# Side-chain swaps in a minibinder against Immunity protein 26

Target, Immunity protein 26 from Bacillota: MAKIIKYKIGDLFIVPLVDNLKGVGRVLNKNEDTILIELYKMKPITNILEFDYESVSNEKPIVIHWCYDDGIKKGIWEVFDNKPVLEEIEMPYFWYDDSGYKKYFISKGEWSSYRIKEDSIEIAKEDTNKYEPYGIGNEISERNRYIRRLCEKGLIN

Starting minibinder: MSKIKIVKKLAHMIKPDGGQEQISLKILEILNSPKSKDFIKEYKKVKNKEEAKKLVKKFLKLL

Structure prediction before any mutation:
Amino acid sequence: MAKIIKYKIGDLFIVPLVDNLKGVGRVLNKNEDTILIELYKMKPITNILEFDYESVSNEKPIVIHWCYDDGIKKGIWEVFDNKPVLEEIEMPYFWYDDSGYKKYFISKGEWSSYRIKEDSIEIAKEDTNKYEPYGIGNEISERNRYIRRLCEKGLIN
Amino acid sequence: MSKIKIVKKLAHMIKPDGGQEQISLKILEILNSPKSKDFIKEYKKVKNKEEAKKLVKKFLKLL
């Protein structure tokens, strides 16, 4: 039987990036096997003892996204601390397409409510890169997304 | 079985190494439609990636 790592809202976790570099995320919310995470805008570190929560958390996170909790459950994202979520979370817009009509939209609607179309705003295709994709990521896509966004900000090479 | 567990299993079968966001959203759309019961019956018979892809494609066309 494979061991399953438990977690809770507010848990801080290590995201392995490229080489020996690490980023940090925090669990903001949970819905069944999915979690809302934030990934911090930070220069990646090699030693978790270098992480300064107060300094990093004052910046707007570089990613807020829903994903499956497998990264934590499988031990890929190591939990190392907890900072309770006492603040209201300002949700970003996420983008999606309409499956063959080549129209693109953004919505803040909770994916669990299944009502994303009610609050959708149409956008141009080229504007989708300003938003994370609607839906549920996994530990692979979240790591790749984190790397990409950090690179765009000049925080990694 | 909850809707999220079905979505997770099919998304992991269809795109094990990639971004599962869009396919997860599409499967949720099917599960929230009047076709959900029929979809779940066929889902229980799915054994591999190719069958999972065909199943999702089939039901997306029925929406």
């Amino acid at each position: 039987m494979a061991k399953i790592i438990k977690y809770k809202i507010g848990d801080l976790f290590i995201v392995p990036l490229v080489d020996n570099l690490k980023g940090v995320g925090r669990v903001l919310n949970k819905n069944e096997d999915t979690i809302l995470i934030e990934l911090y805008k930070m220069k990646p570190i090699t030693n978790i003892l270098e992480f300064d929560y107060e300094s990093v958390s004052n910046e707007k996170p570089i990613v807020i996204h829903w994903c499956y909790d497998d990264g934590i459950k499988k031990g890929i994202w190591e939990v190392f601390d907890n900072k309770p979520v006492l603040e209201e979370i300002e949700m970003p817009y996420f983008w999606y397409d309409d499956s063959g009509y080549k129209k693109y939209f953004i919505s803040k609607g909770e994916w669990s409510s299944y009502r994303i179309k009610e609050d959708s705003i149409e956008i141009a295709k080229e504007d989708t890169n300003k938003y994370e994709p609607y839906g549920i990521g996994n530990e692979i896509s979240e790591r790749n997304r984190y790397i990409r966004r950090l690179c765009e900000k000049g925080l990694i090479n | 079985m909850s809707k999220i567990k079905i979505v997770k299993k099919l998304a992991h079968m269809i795109k094990p190494d990639g971004g599962q966001e869009q396919i997860s959203l599409k499967i949720l759309e099917i599960l929230n439609s009047p076709k959900s019961k029929d979809f779940i019956k066929e889902y229980k018979k799915v054994k591999n990636k190719e069958e999972a892809k065909k199943l999702v494609k089939k039901f997306l066309k029925l929406l």

All structures and effects on binding described here are computational predictions, and none is measured.

## Round 1: D17E/Q22R

The binder swaps D17E/Q22R are predicted to be tolerated, without a gain, so the starting sequence remains the working design. Loop residue 17 only grazes target Ile140, whether it is aspartate or glutamate. In helix 2, Gln22 lies loosely against the target, whereas Arg22 forms a salt bridge with target Asp97. That charge pair brings no evident benefit.

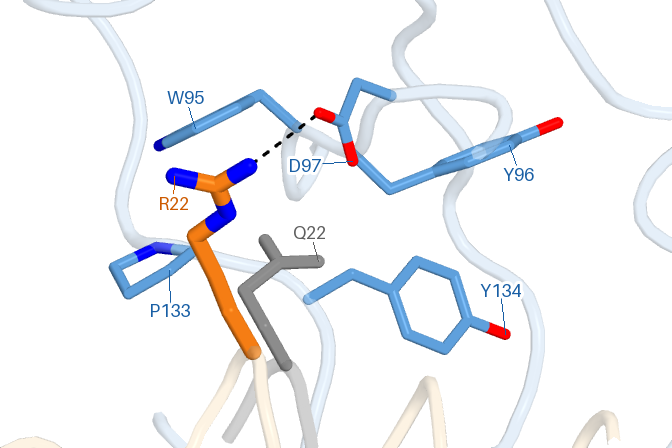
Q22R, with the old side chain gray, the new one orange, and target Trp95, Tyr96, Asp97, Pro133 and Tyr134 blue. Each close-up shows one of several predicted models, with close polar atoms joined by dashes; the description keeps to bonds found in a majority of the models.

## Round 2: D17V/E21L

D17V/E21L gives a far poorer predicted binder and is dropped. In the working design, Glu21 of helix 2 rests against target His65, Pro133 and Gly135 through Gly137, hydrogen bonds to Ser141 and pairs with Arg145. Leucine cannot supply these polar interactions, a plausible cause of the loss. However, the variant cannot be placed reliably on the target, and Val17 may contribute.

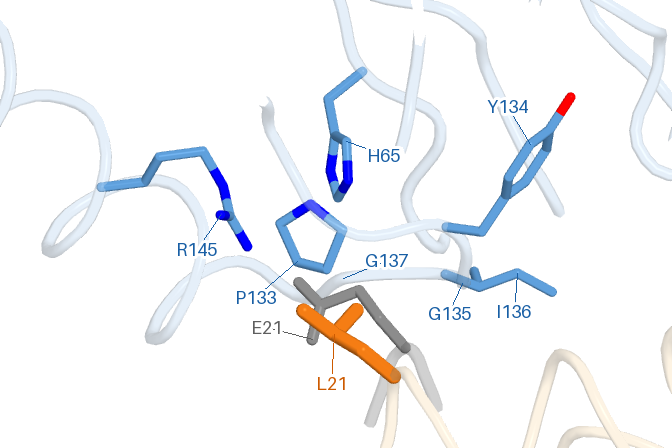
E21L beside target His65, Pro133 through Gly137, and Arg145.

## Round 3: I4V/H12Y

Predicted binding is essentially unchanged by I4V/H12Y, and neither helix 1 swap is kept. Val4 retains the packing of Ile4 against target Glu32 and Trp111 and adds Asp33. Where His12 has no stable partner, Tyr12 meets target Tyr68 and hydrogen bonds to Glu139. The contacts do not explain why these additions yield no gain.

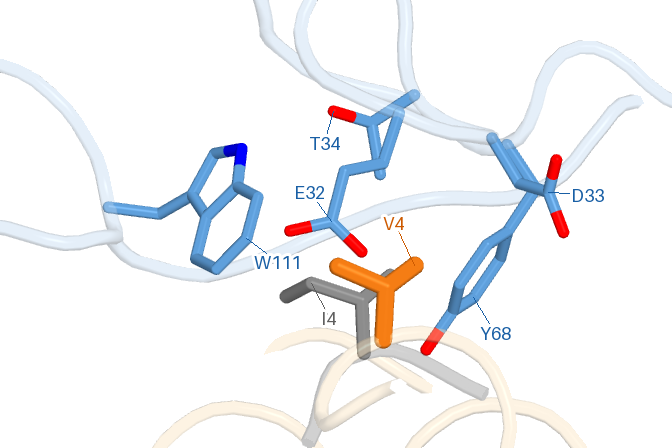
I4V among target Glu32, Asp33, Thr34, Tyr68 and Trp111.

## Round 4: S24I/L25P

S24I/L25P is predicted to be damaging and is set aside. In helix 2 of the working design, Ser24 hydrogen bonds to target Tyr68, and Leu25 lies against target Tyr96 and Tyr134. Isoleucine lacks the hydroxyl, while proline removes the leucine's reach and tends to break helices. Either could be responsible, and the variant's modelled position is too uncertain to interpret.

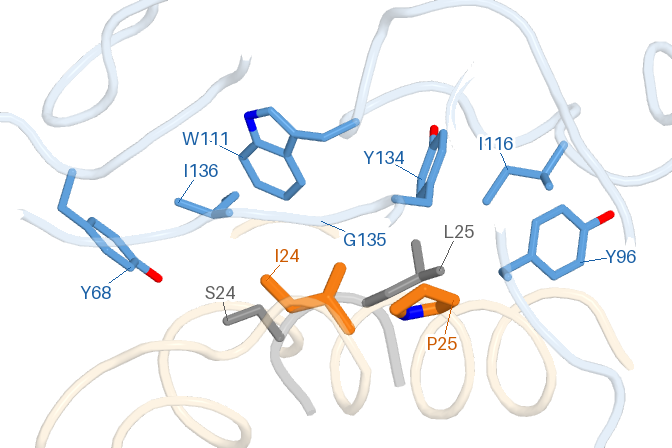
S24I/L25P with nearby target residues, including Tyr68, Tyr96, Trp111 and Tyr134.

## Round 5: V7P/D17E

A much poorer predicted binder results from V7P/D17E, so the working design stands. Binder Val7 and Asp17 only brush target Tyr68 and Ile140, respectively, and the variant has no dependable bound arrangement. Since D17E is tolerated in round 1, the likelier cause is proline distorting helix 1.

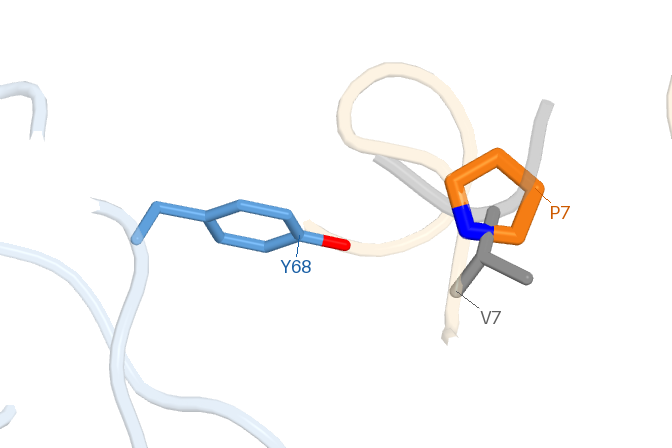
V7P next to target Tyr68.

## Round 6: S2N/K5N

S2N/K5N is predicted to be damaging and is not adopted. Near the binder's N terminus, the hydrogen bond from Ser2 to target Glu32 fades to a glancing contact. Asn5, being neutral, loses the salt bridge that Lys5 makes with target Asp33. Polar pairing with this acidic loop thus appears useful, although the effects of the swaps cannot be separated.

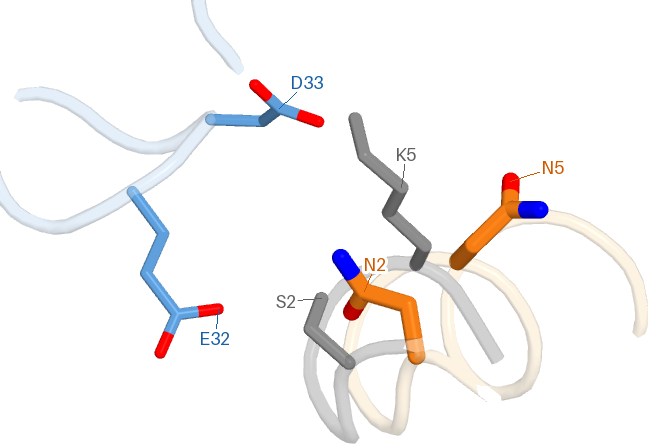
S2N/K5N opposite target Glu32 and Asp33.

## Round 7: V7A/D17L

With V7A/D17L, the design is a poorer predicted binder, and the pair is discarded. The original side chains make only marginal contact, and the variant's placement is uncertain, so contacts offer little explanation. Alanine may leave helix 1 less well packed, or the binder's loop may miss its acidic residue.

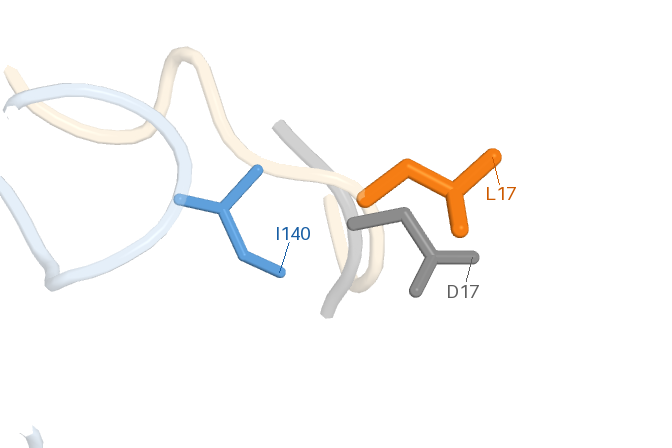
D17L near target Ile140.

## Round 8: K3E/V7W

The helix 1 swaps K3E/V7W are predicted to be severely damaging and are rejected. Binder Lys3 has no lasting target contact, Val7 just reaches target Tyr68, and no trustworthy pose emerges for the variant. Tryptophan may be too bulky for the valine's space, although the charge reversal at position 3 could also matter.

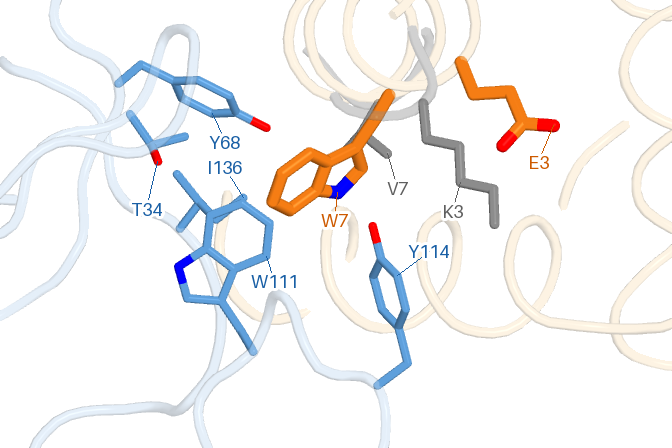
K3E/V7W laid onto the earlier design's pose, with target Thr34, Tyr68, Trp111, Tyr114 and Ile136.

## Round 9: A11S/H12N

A11S/H12N is predicted to be advantageous and enters the working design. The new helix 1 residues do little directly: Ser11 skims target Tyr68, as alanine does, and Asn12 comes into faint contact with target Asn138.

Larger changes appear in helix 2. Binder Gln22 now packs against target Trp95 and hydrogen bonds to its backbone, while binder Ser24 trades its bond to target Tyr68 for one to the backbone of Ile136. The benefit may therefore come from a small adjustment in how the binder sits.

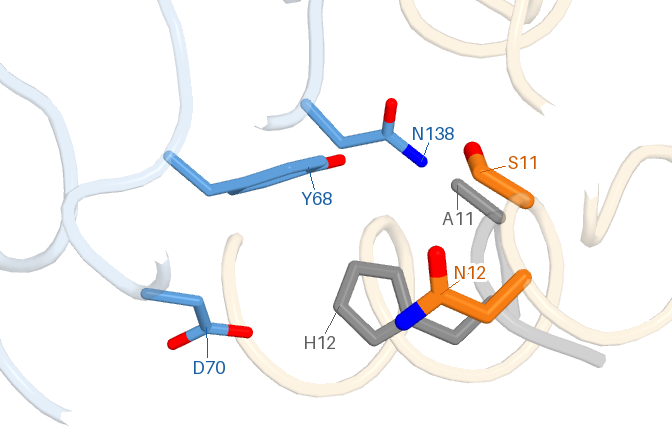
A11S/H12N with target Tyr68, Asp70 and Asn138.

## Round 10: I4T/K26Q

I4T/K26Q yields a poorer predicted binder than the new working design and is not retained. Thr4 gains hydrogen bonding to target Glu32 but gives up the packing of Ile4 against Thr34 and Tyr68. In helix 2, Gln26 loses the salt bridge and hydrogen bond that Lys26 makes with target Asp97, and merely grazes Ser99. Binder Gln22 also loses its bond to the target Trp95 backbone. Any of these losses could outweigh the threonine's new bonding.

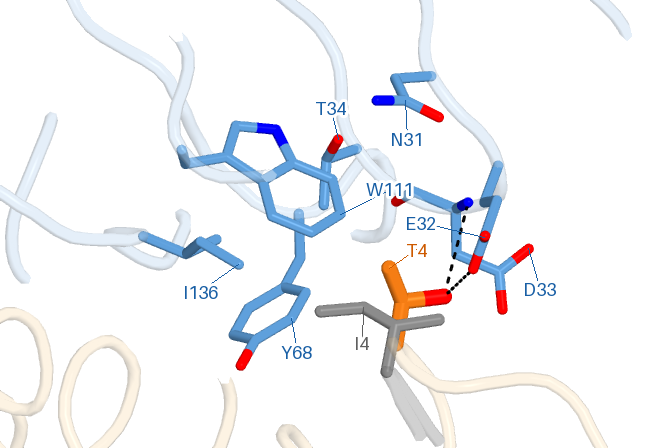
I4T amid target Asn31 through Thr34, Tyr68, Trp111 and Ile136.

## Round 11: K8H

K8H alone makes a better predicted binder and is carried forward. Lys8 in helix 1 lies against target Tyr68 and forms a salt bridge with Asp70. His8 keeps the Tyr68 packing, adds packing against Asp33, and hydrogen bonds to Asp33 and Asp70.

Its binder neighbours also engage: Ser11 packs against and hydrogen bonds to target Tyr68, and Asn12 bonds to target Asp70. The compact ring may let helix 1 settle onto this patch, apparently outweighing the contacts lost between binder Ile4 and target Thr34 and between binder Gln22 and target Trp95.

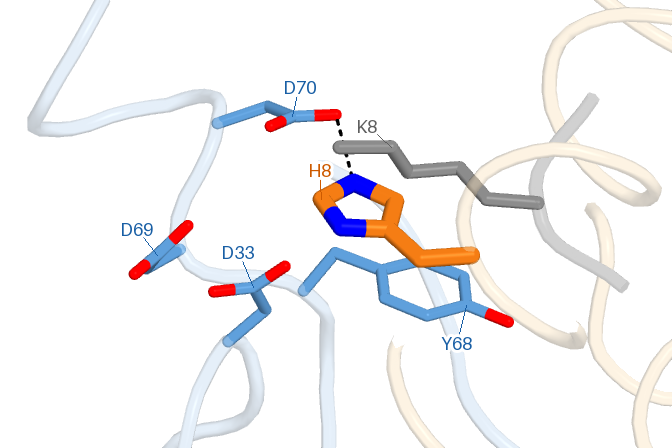
K8H facing target Asp33, Tyr68, Asp69 and Asp70.

## Round 12: Y43F

Y43F is predicted to be tolerated but offers no advantage, leaving the working design unchanged. Neither ring makes persistent target contact from this helix 3 position, which suggests that the hydroxyl is dispensable.

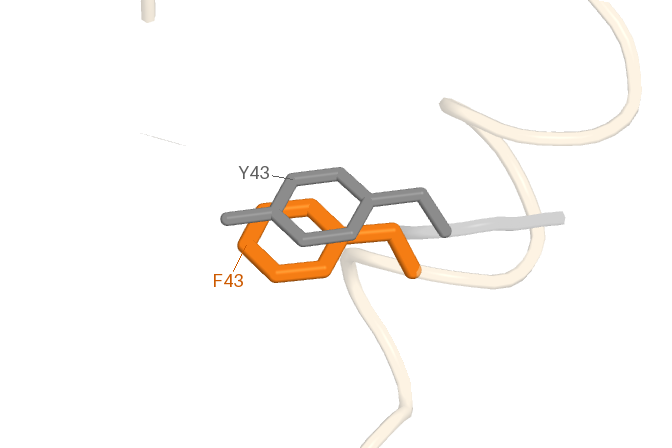
Y43F, with no target residue close enough to be drawn.

## Round 13: K26Q/E29S

The helix 2 pair K26Q/E29S is predicted to be advantageous and joins the working design. Ser29 exchanges the salt bridge between Glu29 and target Lys117 for a hydrogen bond to target Trp111 and packing against Tyr114. Unlike in round 10, Lys26 has no stable contact to lose, and Gln26 makes none. The contacts suggest that a small hydroxyl side chain suits this aromatic loop, but neither swap is tested alone.

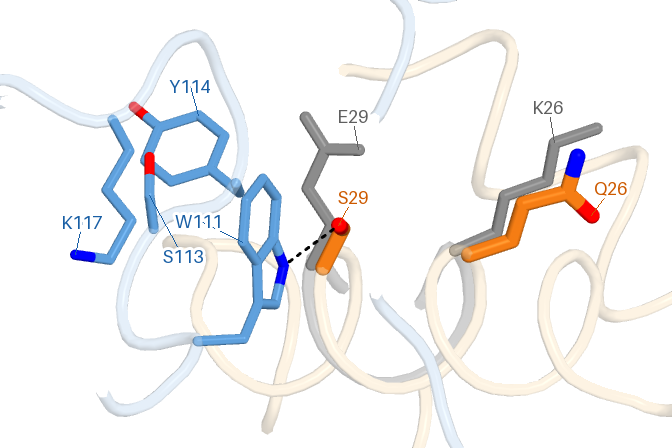
K26Q/E29S with target Trp111, Ser113, Tyr114 and Lys117.

## Round 14: V7T/Q20K

V7T/Q20K produces a far poorer predicted binder and is dropped. Thr7, like valine, sits at the fringe of target Tyr68 and Ile136. In the binder's loop, Lys20 keeps the packing of Gln20 against target Tyr68 but loses Asn138. Binder Ser11 also stops packing against Tyr68, and Asn12 loses its bond to target Asp70. The added charge or the more polar residue 7 may unsettle helix 1.

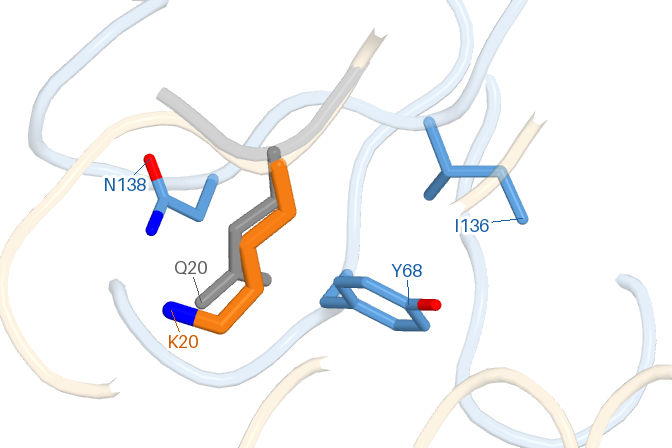
Q20K beside target Tyr68, Ile136 and Asn138.

## Round 15: S2I/E21D

S2I/E21D is predicted to be strongly damaging, and the working design is kept. Ile2 cannot make the serine's hydrogen bond to target Glu32, although the backbone of binder Met1 bonds there instead.

Asp21 retains the salt bridge with target Arg145 and packing against Pro133. It loses packing against His65 and Gly135 through Gly137, the hydrogen bond to Ser141, and the backbone pairing with Ile136. Charge alone therefore seems insufficient here, with glutamate's extra methylene probably providing the necessary reach.

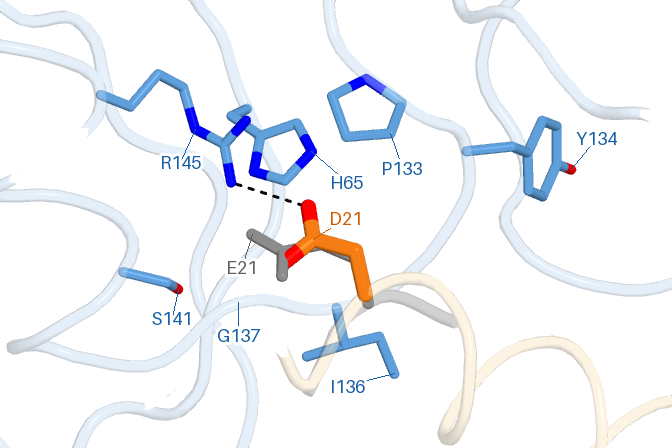
E21D among target residues including His65, Pro133, Ile136, Ser141 and Arg145.

## Round 16: D17A

On its own, D17A gives a poorer predicted binder and is not kept. Either side chain only skims target Ile140, so the contacts do not account for the loss. An acidic residue may support the binder's loop, which would fit the tolerated glutamate in round 1 and the poorer variants carrying valine or leucine.

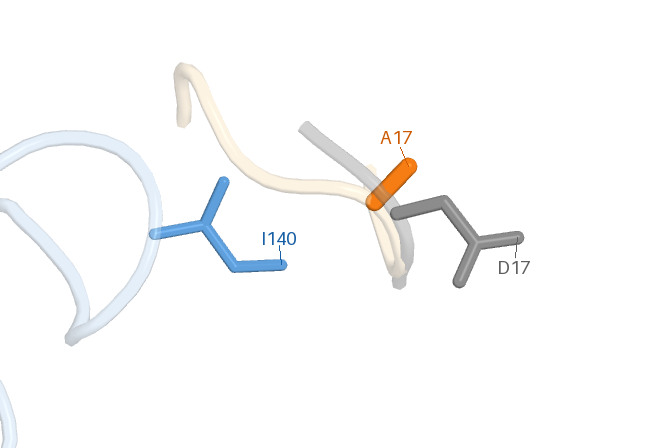
D17A near target Ile140.

## Final design: K8H/A11S/H12N/K26Q/E29S

The best design overall combines the swaps from rounds 9, 11 and 13. It is a far better predicted binder than the starting sequence, and its interface is modelled with confidence.

Final minibinder: MSKIKIVHKLSNMIKPDGGQEQISLQILSILNSPKSKDFIKEYKKVKNKEEAKKLVKKFLKLL

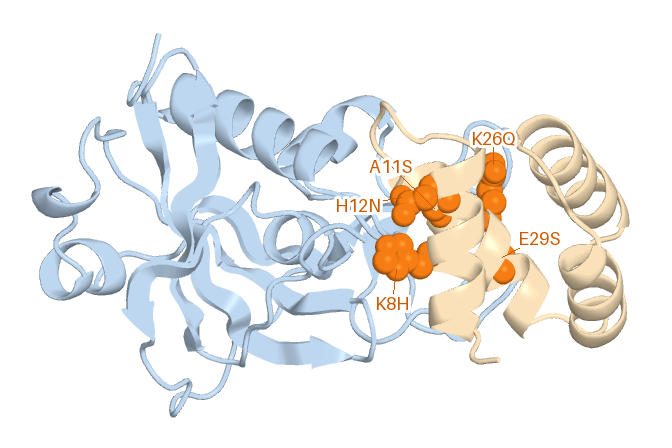
The whole final complex, with the target pale blue, the binder pale orange and the side chains of K8H/A11S/H12N/K26Q/E29S as orange spheres.

## What the predictions favor

In helix 2, the predictions favor glutamate at binder position 21, long enough to lie along the target's Pro133 to Gly137 loop and reach Ser141 and Arg145, despite nearby Glu142. Binder Ser24 offers a hydroxyl to target Tyr68, and Leu25 supplies hydrophobic packing against target Trp111 and Tyr134. A small polar residue at binder position 29 appears to suit target Trp111 and Tyr114.

Around target Asp33, Tyr68 and Asp70, the preferred binder residues are compact hydrogen bonders: His8, Ser11 and Asn12, with His8 supported by an isolated swap. Binder Ser2 and Lys5 provide polar partners for target Glu32 and Asp33, and position 4 accepts isoleucine or valine. In the binder's loop, the predictions favor an acidic residue at 17 and glutamine at 20.

The predictions argue against shortening or neutralizing binder Glu21, placing proline in the interface helices, and making position 17 nonpolar. Binder Val7 is also best retained despite its slight contact, since every variant replacing it is a poorer predicted binder, although each carries a second swap.